A phenylalanine sits at the end of a helix, just before our target's C-terminal tail. The target is an AlpA-family transcriptional regulator from Nannocystis, and the binder is a nanobody. Every structure and outcome here comes from prediction, and nothing has been measured.

The target: MGWKPASASSALLRASEVAEWIGSTEAQVRNMRARAQLPPPVKIPGLGVRWLRSDLEKWLAQFGERH

The starting nanobody: QVQLQESGGGLVAAGGSLRLSCAASGNVDIINTMGWYRQAPGKERELVASILFERLTNYADSVKGRFTISRDNAKNTVYLAMASLKPEDTAVYYCAASDELTGKGGKLSESSVNYWGQGTQVTVSS

In silico complex, binder last:
Amino acid sequence: MGWKPASASSALLRASEVAEWIGSTEAQVRNMRARAQLPPPVKIPGLGVRWLRSDLEKWLAQFGERH
Amino acid sequence: QVQLQESGGGLVAAGGSLRLSCAASGNVDIINTMGWYRQAPGKERELVASILFERLTNYADSVKGRFTISRDNAKNTVYLAMASLKPEDTAVYYCAASDELTGKGGKLSESSVNYWGQGTQVTVSS
Repeated sequence: MGWKPASASSALLRASEVAEWIGSTEAQVRNMRARAQLPPPVKIPGLGVRWLRSDLEKWLAQFGERH
Repeated sequence: QVQLQESGGGLVAAGGSLRLSCAASGNVDIINTMGWYRQAPGKERELVASILFERLTNYADSVKGRFTISRDNAKNTVYLAMASLKPEDTAVYYCAASDELTGKGGKLSESSVNYWGQGTQVTVSS
């Protein structure tokens, strides 16, 4: 069994993965980015726009989740 | 630019249940937080429940354990399931939506509300 989790991809999230994580939609994520309501994304050559999971975790903490 | 339409209000006996719905239309992708306010005669409008995205909920202490807010982004609809209703729950219930990220736990502040529904009456008879 040579399968490993995709841990590198879980550290960097595309808009669709952000949406799934926070319970939103990709369209809402794009709107939040356009309005500077998300942490700044990173741009990766060849991959485009991504968000660091650690930045999103810090950002979510300000909303005080209990889940 | 965003229209909110409530439904599901009515008259119900104490101890009963109702489910309110609020359908959003128009430029709905800007909506981050949705919620429900209520206003009884002679009282100030108060937050009942709010939900940030589909996940982070907040409730007034007076309704905790009895009311449940949920949201279906595919239908652009927020729901309020009300159980164990009391005469004190009698009020006009207003759907509210905000394009802002608000407070801890997704709490919707009244000053952040961009869009209001027209309200639906809930009357709980003793």

Numbering is sequential along each chain, without an antibody scheme. Mutations are always in the binder, and each trial builds on the current lead, initially this starting design.

## Trial 1

Here we examine I31W, in CDR1. Predicted binding is diminished. I31 hydrogen-bonds to the target's Q28 through its backbone, and with tryptophan the complex cannot be placed reliably. The large ring may not fit.

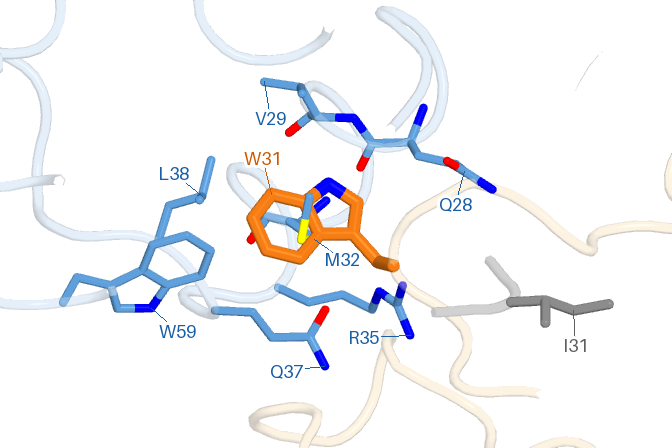
I31W laid onto the lead's pose near target Q28 and M32, with the old side chain gray, the new one orange and target residues blue. The close-ups each come from a single predicted structure, whose polar contacts are dashed; the text goes by what most predictions agree on, which may be fewer bonds.

## Trial 2

After I30S, T57P and G103A, predicted binding is on par with the current lead, which stays. Position 30 trades a backbone hydrogen bond to the target's R35 for glancing contact. Position 57 remains off the interface, and 103 brushes the target's Q62 instead of F63.

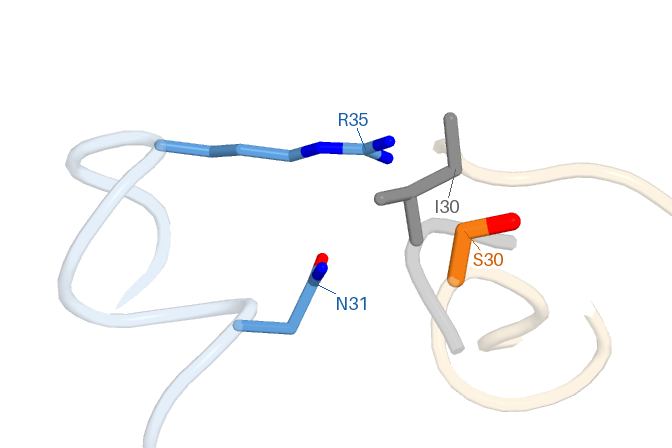
I30S with target N31 and R35.

## Trial 3

As far as predicted binding goes, L56W with K104Y is beneficial. In CDR2, L56 rests on the target's F63, our opening phenylalanine. Tryptophan also reaches the target's I22, L60 and R66, and hydrogen-bonds to the G64 backbone. In CDR3, Y104 settles against that glycine, which lysine only grazed. Broader packing plausibly helps, though we cannot divide the credit. Both mutations carry forward.

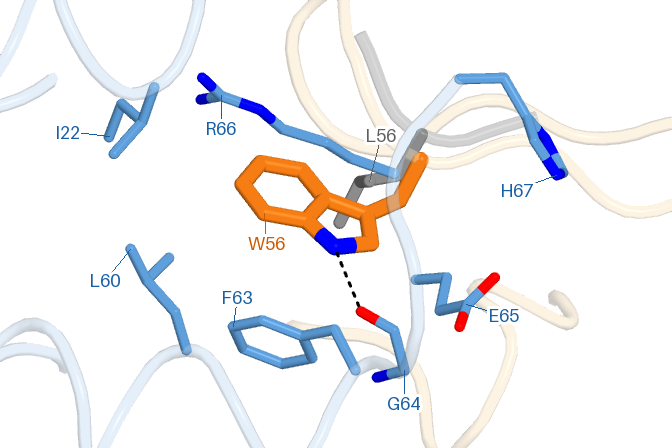
L56W with target I22, L60, F63, G64 and R66.

## Trial 4

Once I30L, L52Y and R55L are made, the modelled interaction is severely undermined. No dependable pose remains. In the lead, L52 lies against the target's F63, while R55 hydrogen-bonds to the target's backbone at E20 and H67. Crowding at 52 or lost polar contacts at 55 could be responsible.

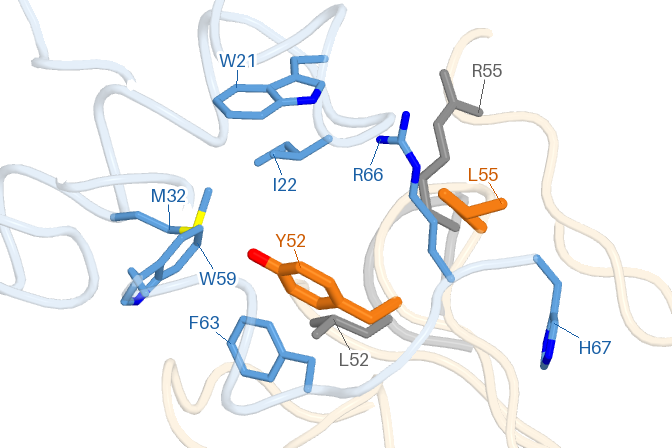
R55L and L52Y laid onto the lead's pose near target I22, F63 and R66.

## Trial 5

Next comes L101I, in CDR3, and predicted binding falls. Isoleucine keeps leucine's contacts with the target's Q37, W59 and F63, and even adds M32. The contacts don't explain the loss, though branching nearer the backbone may suit this spot poorly.

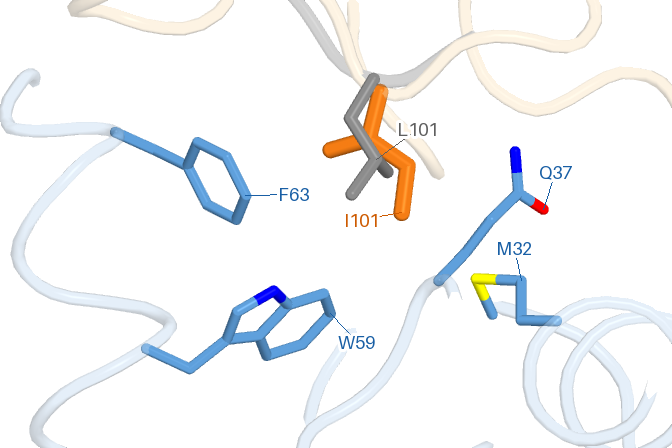
L101I with target M32, Q37, W59 and F63.

## Trial 6

With I31V and T102V, computed binding roughly matches the current lead, so neither is kept. Valine preserves the backbone hydrogen bond to the target's Q28, while position 102 loses a faint touch on the target's F63. A small branched residue seems acceptable at 31.

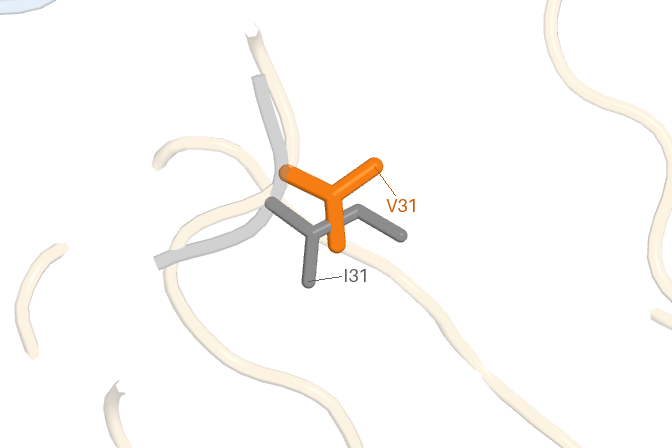
I31V, with no target residue close enough to be drawn.

## Trial 7

For predicted binding, G103I is detrimental. Glycine skims the target's Q62 and F63, and isoleucine presses against both, but the binder's Y104 loses contact with the target's G64. The added bulk may displace its neighbour in the loop.

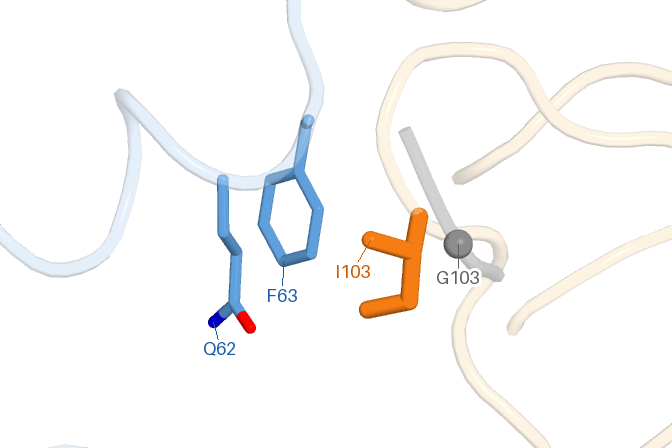
G103I with target Q62 and F63.

## Trial 8

Once W56L, D99E and Y104K are made, the predicted interaction is preserved, and the current lead stands. This undoes trial 3 and gives up much of its packing, while E99 keeps aspartate's salt bridge to the target's R35. The target's W3 now meets binder positions 52, 53, 55 and 56, which may compensate.

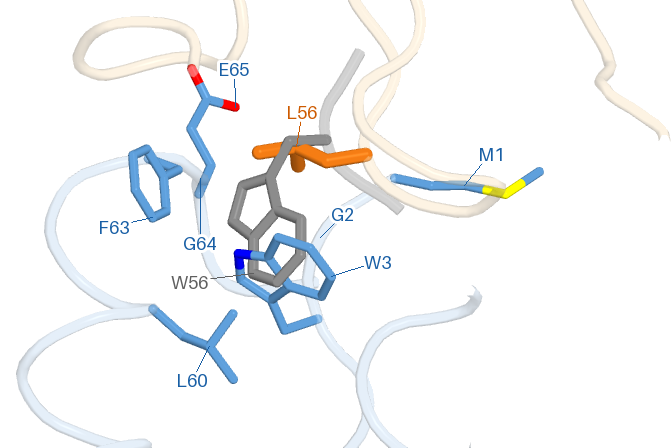
W56L with target W3, L60 and F63.

## Trial 9

Here we examine F53D, in CDR2. Predicted binding is sharply diminished. Phenylalanine nestles among the target's I22, S24, M32 and W59, and with aspartate the model finds no convincing arrangement. Removing the ring and putting a charge in this largely hydrophobic patch is probably costly.

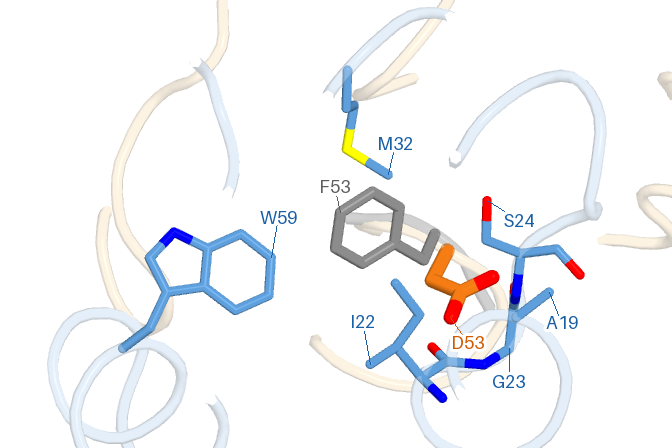
F53D laid onto the lead's pose near target I22, S24, M32 and W59.

## Trial 10

After I30S, E54I and W56F, predicted binding is worse than the current lead's. S30 stays peripheral, and I54 keeps the backbone hydrogen bond to the target's G23. F56 still covers the target's L60 and F63 but loses I22, R66 and the hydrogen bond to G64. The smaller ring, lacking an NH, is a plausible but unisolated cause.

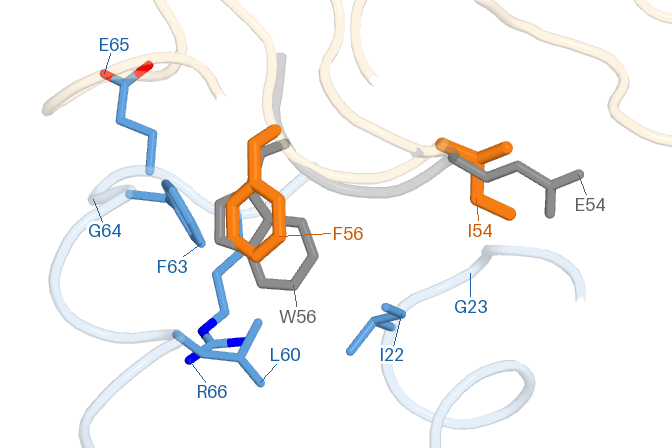
W56F and E54I with target I22, G23, L60 and F63.

## Trial 11

As far as predicted binding goes, L52G with G103P is highly detrimental. The pose becomes uncertain. Glycine removes a side chain that leans on the target's F63, and proline restricts the CDR3 backbone beside that same ring. Either could do the damage.

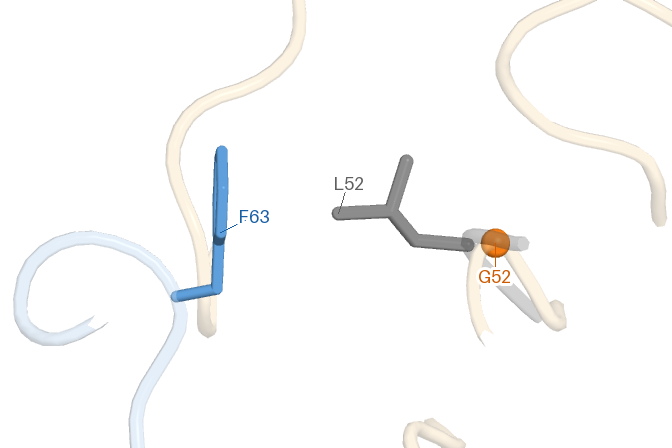
L52G laid onto the lead's pose near target F63.

## Trial 12

Once E54Q is made, the predicted interaction is strengthened, and this becomes the current lead. Glutamine sits against the target's G23 as glutamate did, with the same backbone hydrogen bond. Elsewhere, the binder's D99 loses its salt bridge to the target's R35. The contacts don't account for the gain, though a neutral amide may be easier to shield from water than a charge.

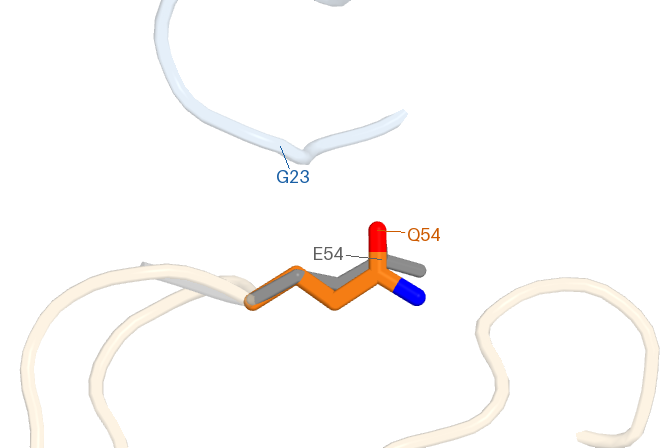
E54Q with target G23.

## Trial 13

Now we take D29Q, F53N and Q54T together. Predicted binding drops steeply. With no trustworthy pose, we cannot follow D29's contact with the target's A27, or Q54's with the target's G23. Given trial 9, another small polar residue at 53 is the natural suspect.

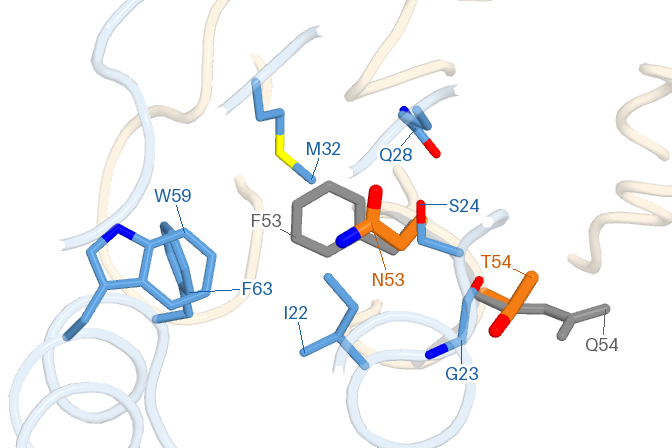
F53N and Q54T laid onto the lead's pose near target I22, G23, M32 and W59.

## Trial 14

With D29N and F53R, computed binding is far worse than the current lead's. Again the complex fails to settle. Arginine offers length, but brings charge to the patch around the target's I22 and M32. Size alone probably cannot replace phenylalanine, although D29N may contribute.

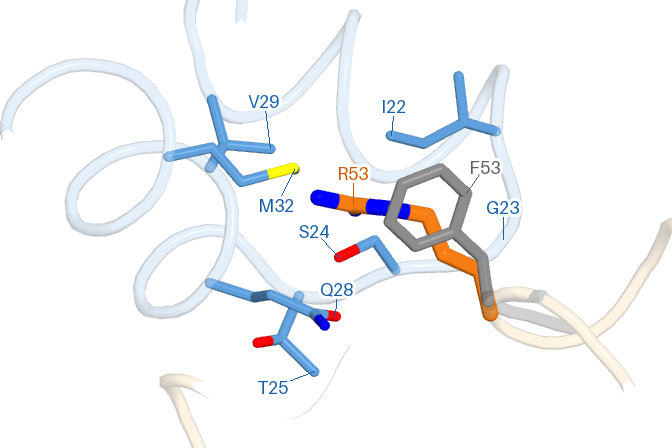
F53R laid onto the lead's pose near target I22, S24 and M32.

## Trial 15

For predicted binding, I31Y is strongly detrimental. Its backbone hydrogen bond to the target's Q28 survives, and the binder's D99 regains its salt bridge. However, backbone hydrogen bonds vanish between the binder's I30 and the target's R35, and between the binder's R55 and the target's H67. As with tryptophan, a large ring at 31 may disturb the fit.

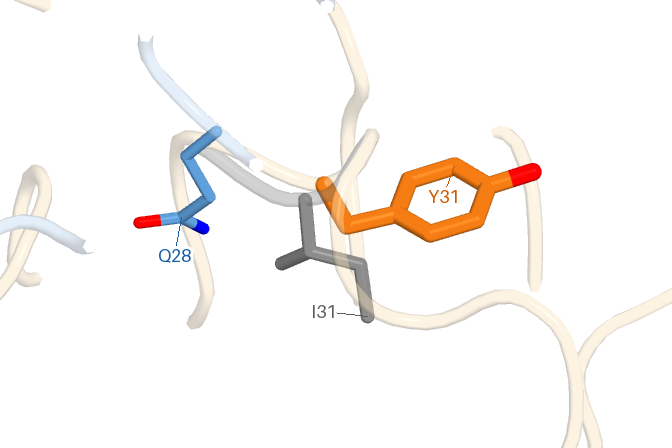
I31Y with target Q28.

## Trial 16

Once V28I, I30S and T102I are made, the modelled interaction is strengthened, giving us a new lead. I28 just reaches the target's Q28, S30 loosens its hold on the target's R35, and I102 makes no lasting contact. Meanwhile, the binder's D99 recovers its salt bridge to R35, and Y104 gains a backbone hydrogen bond to the target's F63. The benefit may be indirect, and no single mutation can claim it.

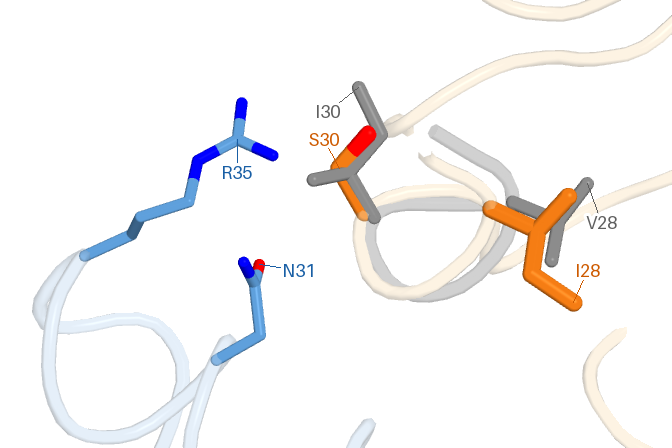
I30S and V28I with target N31 and R35.

## Trial 17

Here we examine R55P, D99P and Y104R. Predicted binding is greatly diminished. No credible pose emerges. In the lead, R55 hydrogen-bonds to the target's W21 backbone, D99 pairs with the target's R35, and Y104 lies along the target's tail. All these side chains change at once, and the prolines may also distort their loops.

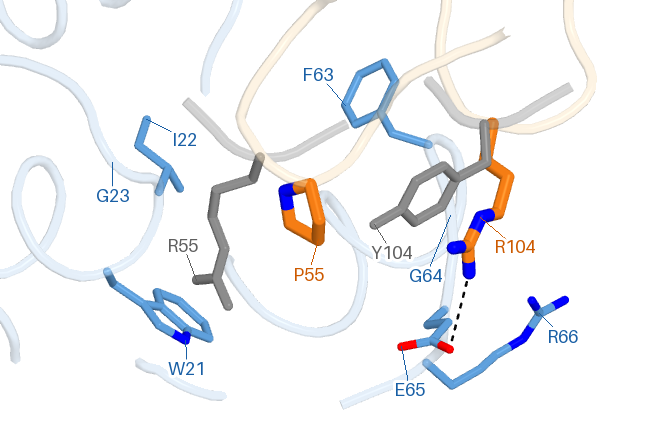
Y104R and R55P laid onto the lead's pose near target W21, F63, G64 and R66.

## What the target wants

The best design comes from trial 16 and carries V28I, I30S, E54Q, L56W, T102I and K104Y. Its modelled interface is confident, and its predicted binding is far better than at the start.

The final sequence: QVQLQESGGGLVAAGGSLRLSCAASGNIDSINTMGWYRQAPGKERELVASILFQRWTNYADSVKGRFTISRDNAKNTVYLAMASLKPEDTAVYYCAASDELIGYGGKLSESSVNYWGQGTQVTVSS

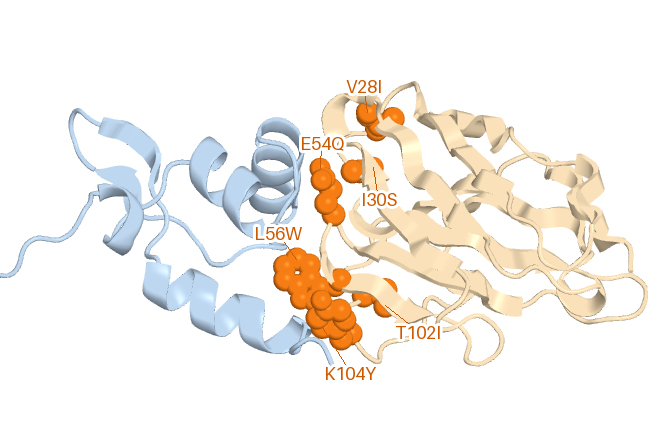
The final complex, with the target pale blue, the binder pale orange and side chains that differ from the start as orange spheres.

The predictions favor hydrophobic cover for the target's F63, supplied by the binder's L52, W56 and L101, and phenylalanine at 53 against the target's I22 and M32. Tryptophan at 56 and tyrosine at 104 help as a pair, although a design without them ties when 99 is glutamate.

Around this core, they favor glutamine over glutamate at 54, beside the target's G23, and a compact branched residue at 31. The best design also keeps R55 near the target's W21 and an acid at 99 facing the target's R35, though neither is tested alone.

They argue against large aromatics at 31, charged or polar replacements at 53, and isoleucine at 101 or 103, where extra contact comes with weaker predicted binding.